# Designing a minibinder for a Clostridium homing endonuclease

The target is a LAGLIDADG family homing endonuclease from Clostridium.

Target sequence: MLNVEESFIGDFIRGIFDGDGSVYINTTKNKLSNGDIKEYKYLNVSISTGSINMAKQLSNLLNQKSIKAKIVKDSRKFHECWYVKIYEKNSILNLYKLMYTDAKLYMHRKKNVFNMMI

Starting binder: METFKTFEELIEALKKLLAELEKFSSEKAKIAIQIAQIQIEMLKMKIKKGPSDDAEEQLQQDISFFNQFLKYVATIPENDN

Backbone model:
């Protein structure tokens, strides 16, 4: 159960994620030394923004909630585009719990992608 | 409950709240300052994009957020004990 602070912060972050967040399952294939192909599946989780200041402030907020985040510039875009990316499995779990515990309104499609791997 | 007619008015209200929170030293106030700063950046980007078909709906959602934020801020101690 979330306290008042966590509930408010969770609602805030979920609002941002529903608008500008991305979650999908990525698959990597590695060839082992014995010739076998091994598949690795993981979640790619990010929030996009056109403001480096927003990216920095959002990353700081996430880290304070035990959600490690990394800022990455999208060099392919004509205009400024930054990603706040969450890679670590425990950080993805903490983000999920913060956004969706006790949540009444959320994008079901994005939540369901998390549920495939959590 | 506060209301606003423009995103610009909402930014100014957030800046005033930010200035009051900066007088606090508690850890909860530091987090609230970060939230206010993020919200201001998001509102600035909405203004920069210009008019959209759902601008009034977005404004009402942002006003609702601001009023929830005011209620949350009212619970923040000025200092940690």
């Amino acid at each position: 159960m979330l306290n008042v602070e966590e509930s408010f912060i969770g609602d805030f972050i979920r609002g941002i994620f529903d608008g500008d967040g991305s979650v999908y399952i990525n698959t990597t294939k590695n060839k082992l030394s014995n010739g076998d192909i091994k598949e690795y599946k993981y979640l790619n989780v990010s929030i996009s923004t056109g403001s480096i200041n927003m990216a920095k402030q959002l990353s700081n907020l996430l880290n304070q909630k035990s959600i490690k985040a990394k800022i990455v510039k999208d060099s392919r875009k004509f205009h400024e585009c930054w990603y706040v990316k969450i890679y670590e499995k425990n950080s993805i779990l903490n983000l999920y719990k913060l956004m969706y515990t006790d949540a009444k309104l959320y994008m079901h499609r994005k939540k369901n992608v998390f549920n495939m791997m959590i | 409950m506060e209301t606003f007619k423009t995103f610009e008015e909402l930014i100014e209200a957030l800046k005033k709240l930010l200035a009051e929170l900066e007088k606090f030293s508690s850890e909860k106030a530091k987090i609230a300052i970060q939230i206010a700063q993020i919200q201001i950046e998001m509102l600035k980007m909405k203004i920069k994009k210009g008019p959209s078909d759902d601008a009034e709906e977005q404004l009402q959602q942002d006003i609702s957020f601001f009023n929830q934020f005011l209620k949350y801020v009212a619970t923040i101690p000025e200092n940690d004990n």

All structures and binding effects here are predicted by computation, not measured in a laboratory.

## The central helix and its neighbor

Q: Binder Glu41, on helix 2, hydrogen-bonds to target Ser51 and rests against Asn53 and Met54. Should we expect E41R to change binding?

A: Yes, predicted binding is far worse. The candidate has no reliable bound arrangement. A longer, positive side chain probably cannot replace glutamate as a hydrogen-bond acceptor.

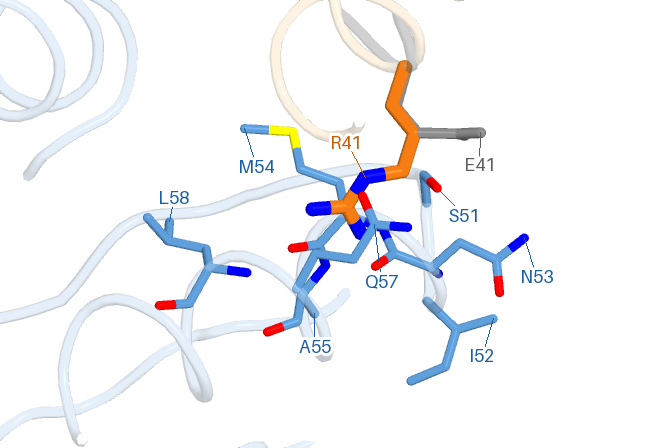
E41R overlaid on the earlier pose near target Ser51, Asn53 and Met54, with the old side chain gray, the new orange and the target blue. Dashes in these pictures mark polar contacts in a single prediction; the discussion ignores those that don't recur across predictions.

Q: Binder Phe69, on helix 3, lies against target Phe8. Would F69Q make a stronger or weaker binder?

A: Much weaker, the prediction says. No convincing complex forms, perhaps because a polar amide makes poor cover for an aromatic ring.

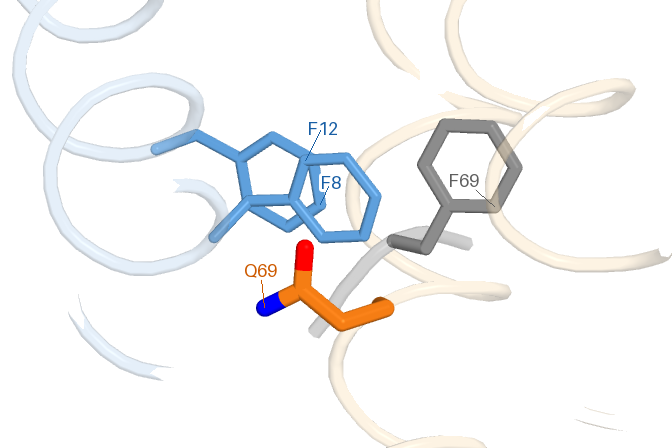
F69Q overlaid on the earlier pose, with target Phe8 and Phe12.

Q: Binder Ile38, on helix 2, nestles among target Phe12, Met54, Gln57, Leu58 and Leu61. Is I38L neutral?

A: No, it is predicted to be very detrimental. Leucine misses target Leu61, and binder Gln34 loses its hydrogen bond to target Gln64. The pocket seems sensitive to where the side chain branches.

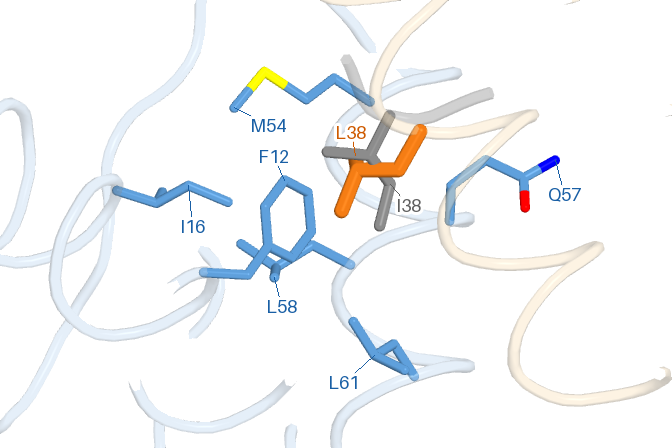
I38L among target Phe12, Met54, Leu58 and Leu61.

Q: Binder Gln39, on helix 2, only grazes target Phe12. Does Q39L strengthen the hold?

A: Yes, modelled binding strengthens. Leucine settles against target Phe12, probably extending the hydrophobic contact, and binder Tyr72 now reaches target Val4. This candidate becomes the best design so far, and Leu39 carries forward.

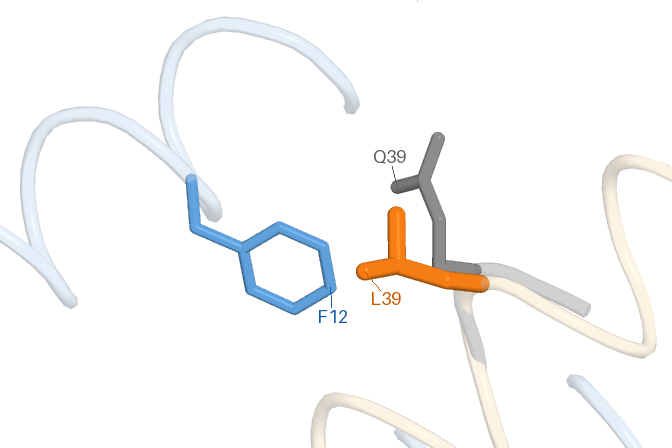
Q39L beside target Phe12.

Q: Binder Phe65, on helix 3, meets target Phe8 and Phe12. Would binding suffer with F65Y?

A: Yes, predicted binding suffers badly. Tyrosine keeps both partners, though binder Tyr72 loses target Val4. The contacts explain little, but burying a hydroxyl here may be costly.

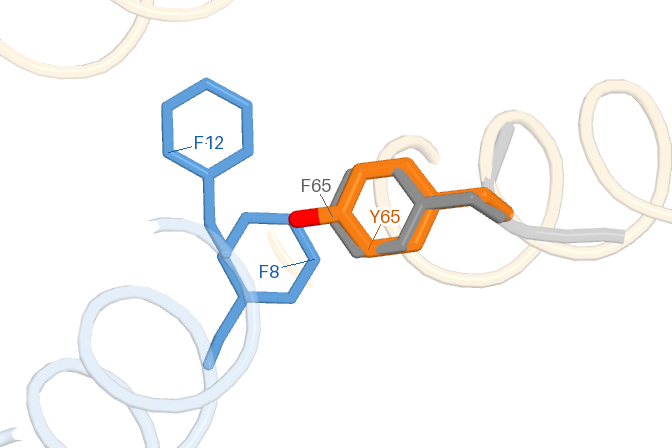
F65Y with target Phe8 and Phe12.

## Rim and core positions

Q: On helix 2, binder Lys28 forms a salt bridge with target Glu5, and binder Gln34 hydrogen-bonds to target Gln64. Is K28P+Q34R tolerated?

A: No, much of the predicted affinity is lost. Arginine hydrogen-bonds to target Gln57 and Gln64, but proline gives up the salt bridge and may distort the helix. Neither substitution can be blamed alone.

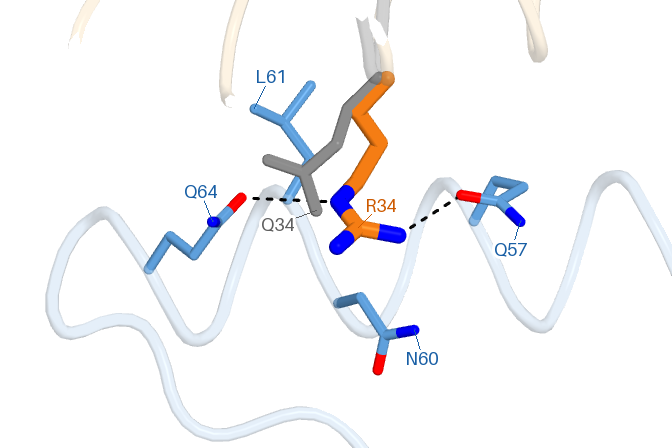
Q34R with target Gln57, Asn60, Leu61 and Gln64.

Q: Binder Ile11, on helix 1, has no lasting contact with the target. Should we expect I11V to leave binding intact?

A: Yes, computed binding is about the same. Valine also stays clear of the target, and the fold apparently accepts the smaller side chain. Ile11 is retained.

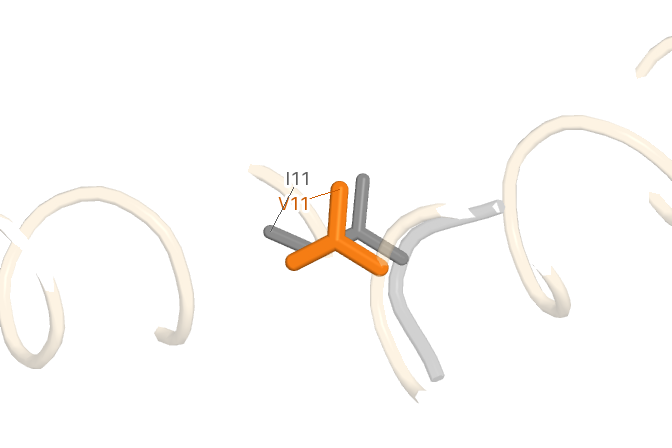
I11V, with no target residue near enough to draw.

Q: Binder Phe65 touches target Phe8 and Phe12, and binder Phe69 touches target Phe8. Would F65Y+F69L bind more strongly or more weakly?

A: Far more weakly, in the model. Leucine reaches both target rings, but tyrosine only brushes Phe12. Since F65Y alone already does great harm, we learn little about leucine at position 69.

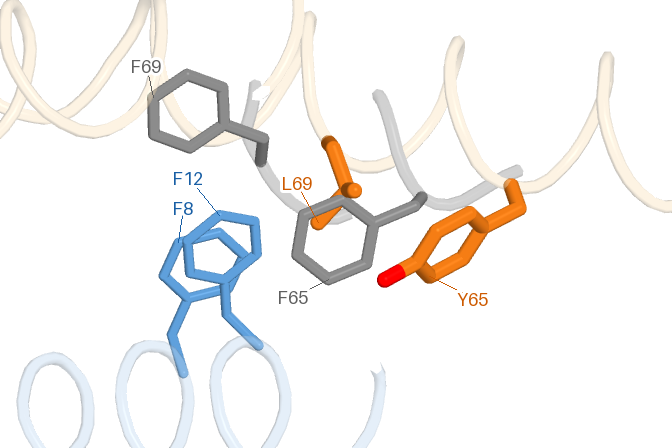
F65Y+F69L beside target Phe8 and Phe12.

Q: Binder Glu27, on helix 2, makes no steady contact with the target. Is E27K neutral?

A: Yes, it is predicted to be roughly neutral. Lysine finds no partner either, which probably explains why reversing the charge matters so little. Glu27 stays.

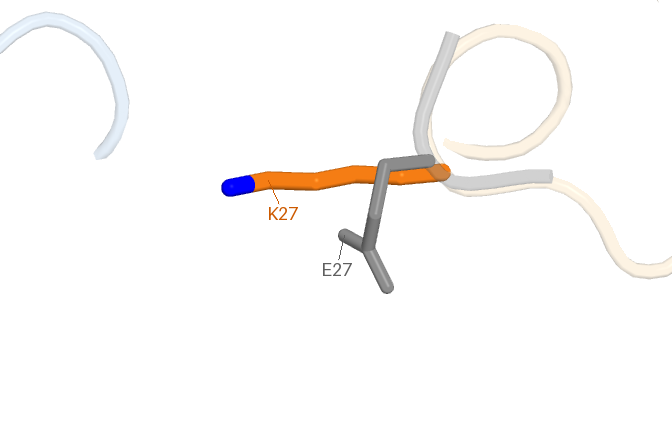
E27K, with no target residue close enough to show.

Q: On helix 2, binder Gln34 hydrogen-bonds to target Gln64, while binder Met42 lies against target Ile16 and Met54. Does Q34T+M42V strengthen the hold?

A: No, predicted binding gets much weaker, and no dependable pose emerges. Both replacements are short and beta-branched, which can weaken a helix, and valine may lack methionine's reach. Their effects cannot be separated.

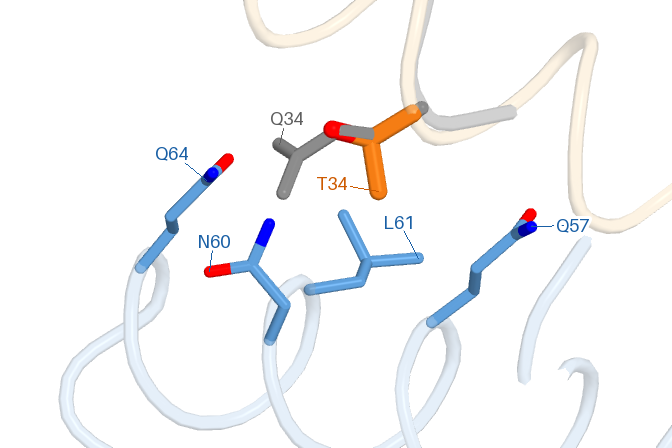
Q34T with target Gln57, Asn60, Leu61 and Gln64.

Q: Binder Gln37, on helix 2, makes only glancing contact with target Gln57. Would binding suffer with Q37S?

A: No, it is expected to hold steady. Serine sits against target Gln57, suggesting that a small polar residue suffices. Gln37 is kept.

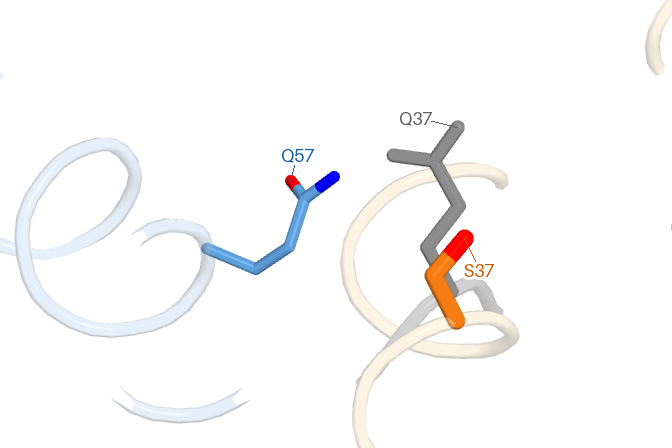
Q37S next to target Gln57.

Q: Binder Ile38 fills the pocket between target Phe12, Met54, Leu58 and Leu61, while binder Gln68, on helix 3, skims target Phe8 and Asp11. Is I38H+Q68H tolerated?

A: No, predicted affinity falls sharply. Binder His68 hydrogen-bonds to target Asp11, but the binder shifts, its His38 misses both target leucines, and its Glu41 loses the bond to target Ser51. A polar ring in a greasy pocket is the likely cause, though it is not tested alone.

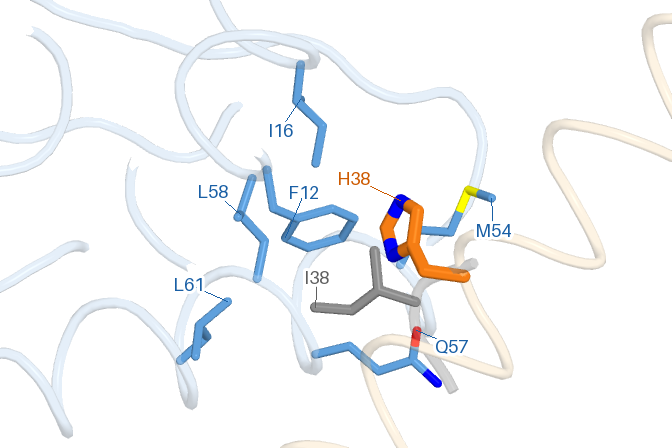
I38H among target Phe12, Ile16, Met54, Leu58 and Leu61.

Q: Binder Gln37 grazes target Gln57, and binder Met42 contacts target Ile16 and Met54. Should we expect Q37Y+M42Y to change binding?

A: Yes, the prediction is much worse. Binder Tyr37 adds little, Tyr42 loses target Ile16, and binder Ile38 slips off target Leu58. The bulky rings may disturb how the helix sits, but either could be responsible.

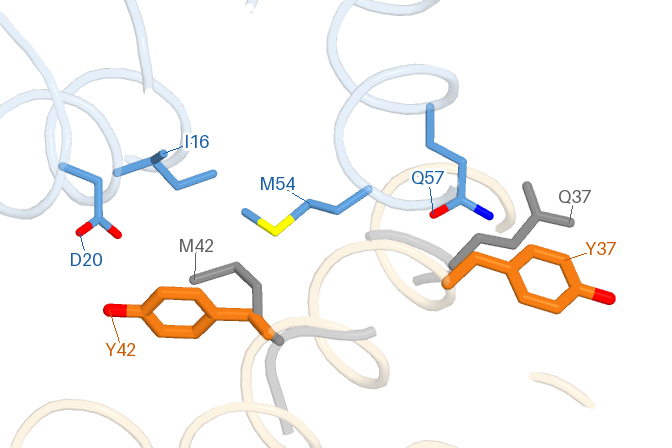
Q37Y+M42Y with target Ile16, Asp20, Met54 and Gln57.

## Around target Phe8

Q: Binder Gln34 hydrogen-bonds to target Gln64, and binder Tyr72, on helix 3, covers target Val4, Glu5 and Phe8. Would Q34S+Y72L make a stronger or weaker binder?

A: Stronger, by prediction. Leucine keeps target Glu5 and Phe8, while binder Ser34 and Gln37 both hydrogen-bond to target Gln57. Binder Ile31 gains target Gln64, and binder Ile35 gains target Leu61. Smaller side chains may let the helices sit more snugly, though the credit belongs to the pair. Both substitutions join Leu39 in the best design so far.

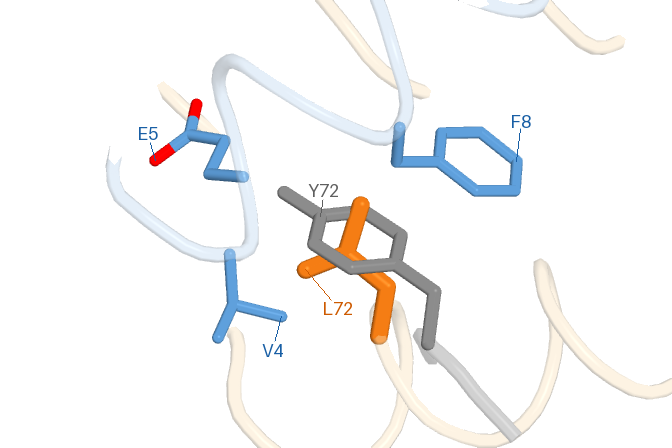
Y72L beside target Val4, Glu5 and Phe8.

Q: Binder Ile35, on helix 2, touches target Phe8, Phe12 and Leu61. Is I35Y neutral?

A: No, it is computed to be highly detrimental. Tyrosine keeps those partners and adds target Ile9, but binder Lys28 loses its salt bridge and binder Ile31 leaves target Gln64. The larger ring may wedge this end of the helix away.

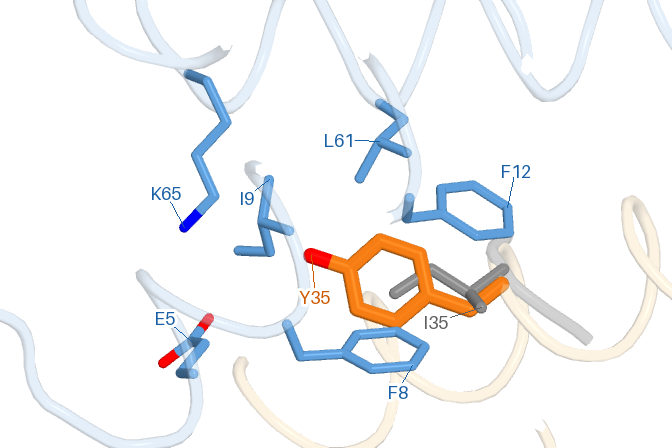
I35Y among target Phe8, Ile9, Phe12 and Leu61.

Q: Binder Lys28 pairs with target Glu5, and binder Phe65 rests on target Phe8 and Phe12. Does K28L+F65I strengthen the hold?

A: No, predicted binding stays roughly where it was. Leucine touches target Glu5 without a salt bridge, and isoleucine scarcely reaches the target rings. The contacts do not explain this tolerance, but it suggests that neither original residue is indispensable. The pair is not adopted.

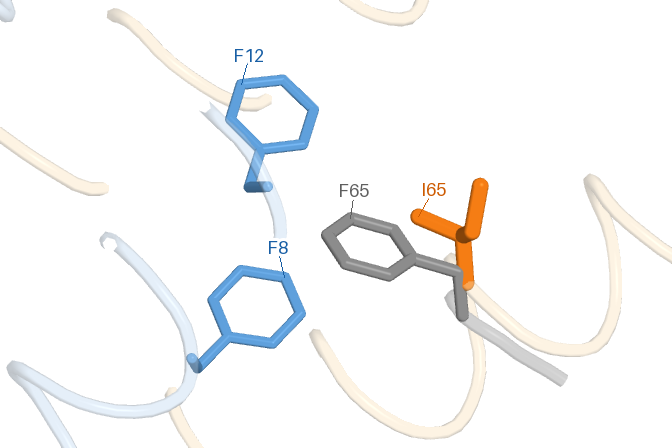
F65I near target Phe8 and Phe12.

Q: Binder Gln68 now leans on target Phe8. Would binding suffer with Q68K?

A: No, modelled binding holds steady. Lysine keeps that contact, probably through its hydrocarbon stem. Gln68 remains.

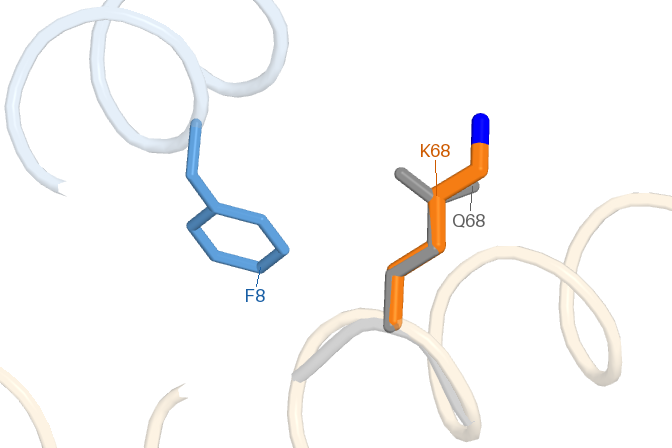
Q68K against target Phe8.

## The whole interface

The best design overall carries Q34S+Q39L+Y72L. It is predicted to bind far better than the starting binder, with a confidently modelled interface.

Final binder: METFKTFEELIEALKKLLAELEKFSSEKAKIAISIAQILIEMLKMKIKKGPSDDAEEQLQQDISFFNQFLKLVATIPENDN

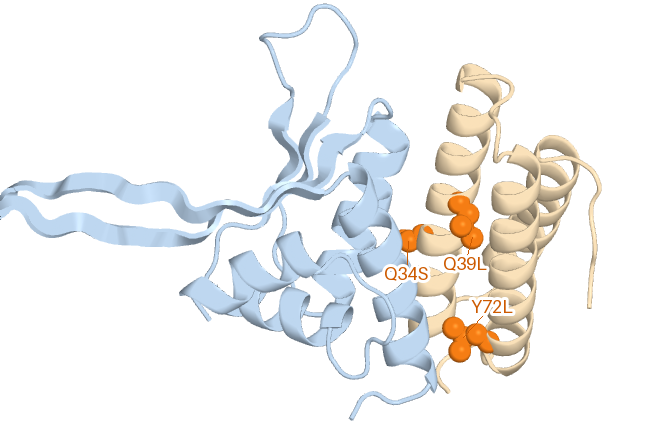
The final complex, with the target pale blue, the binder pale orange and the side chains that differ from the start as orange spheres.

What does this target want from a binder? The predictions favor closely fitted nonpolar side chains over the patch formed by target Phe8, Phe12, Ile16, Met54, Leu58 and Leu61. On the binder, that means isoleucine at 35 and 38, leucine at 39 and phenylalanine at 69. Met42 is worth keeping, although it is only ever changed alongside another residue. Position 65 takes phenylalanine, or isoleucine when paired with K28L.

At the edges, the predictions favor binder Glu41 for hydrogen bonds to target Ser51 and Asn53, and binder Ser34, facing target Gln57, together with Leu72 over target Phe8. Binder positions 11, 27, 37 and 68 accept some variation without predicted gain.

The predictions argue against arginine at binder position 41, glutamine at 69, tyrosine at 35 or 65, and even leucine at 38. Proline at 28 and histidine at 38 are suspect on evidence from paired substitutions. Throughout, fit appears to matter more than simply touching more of the target.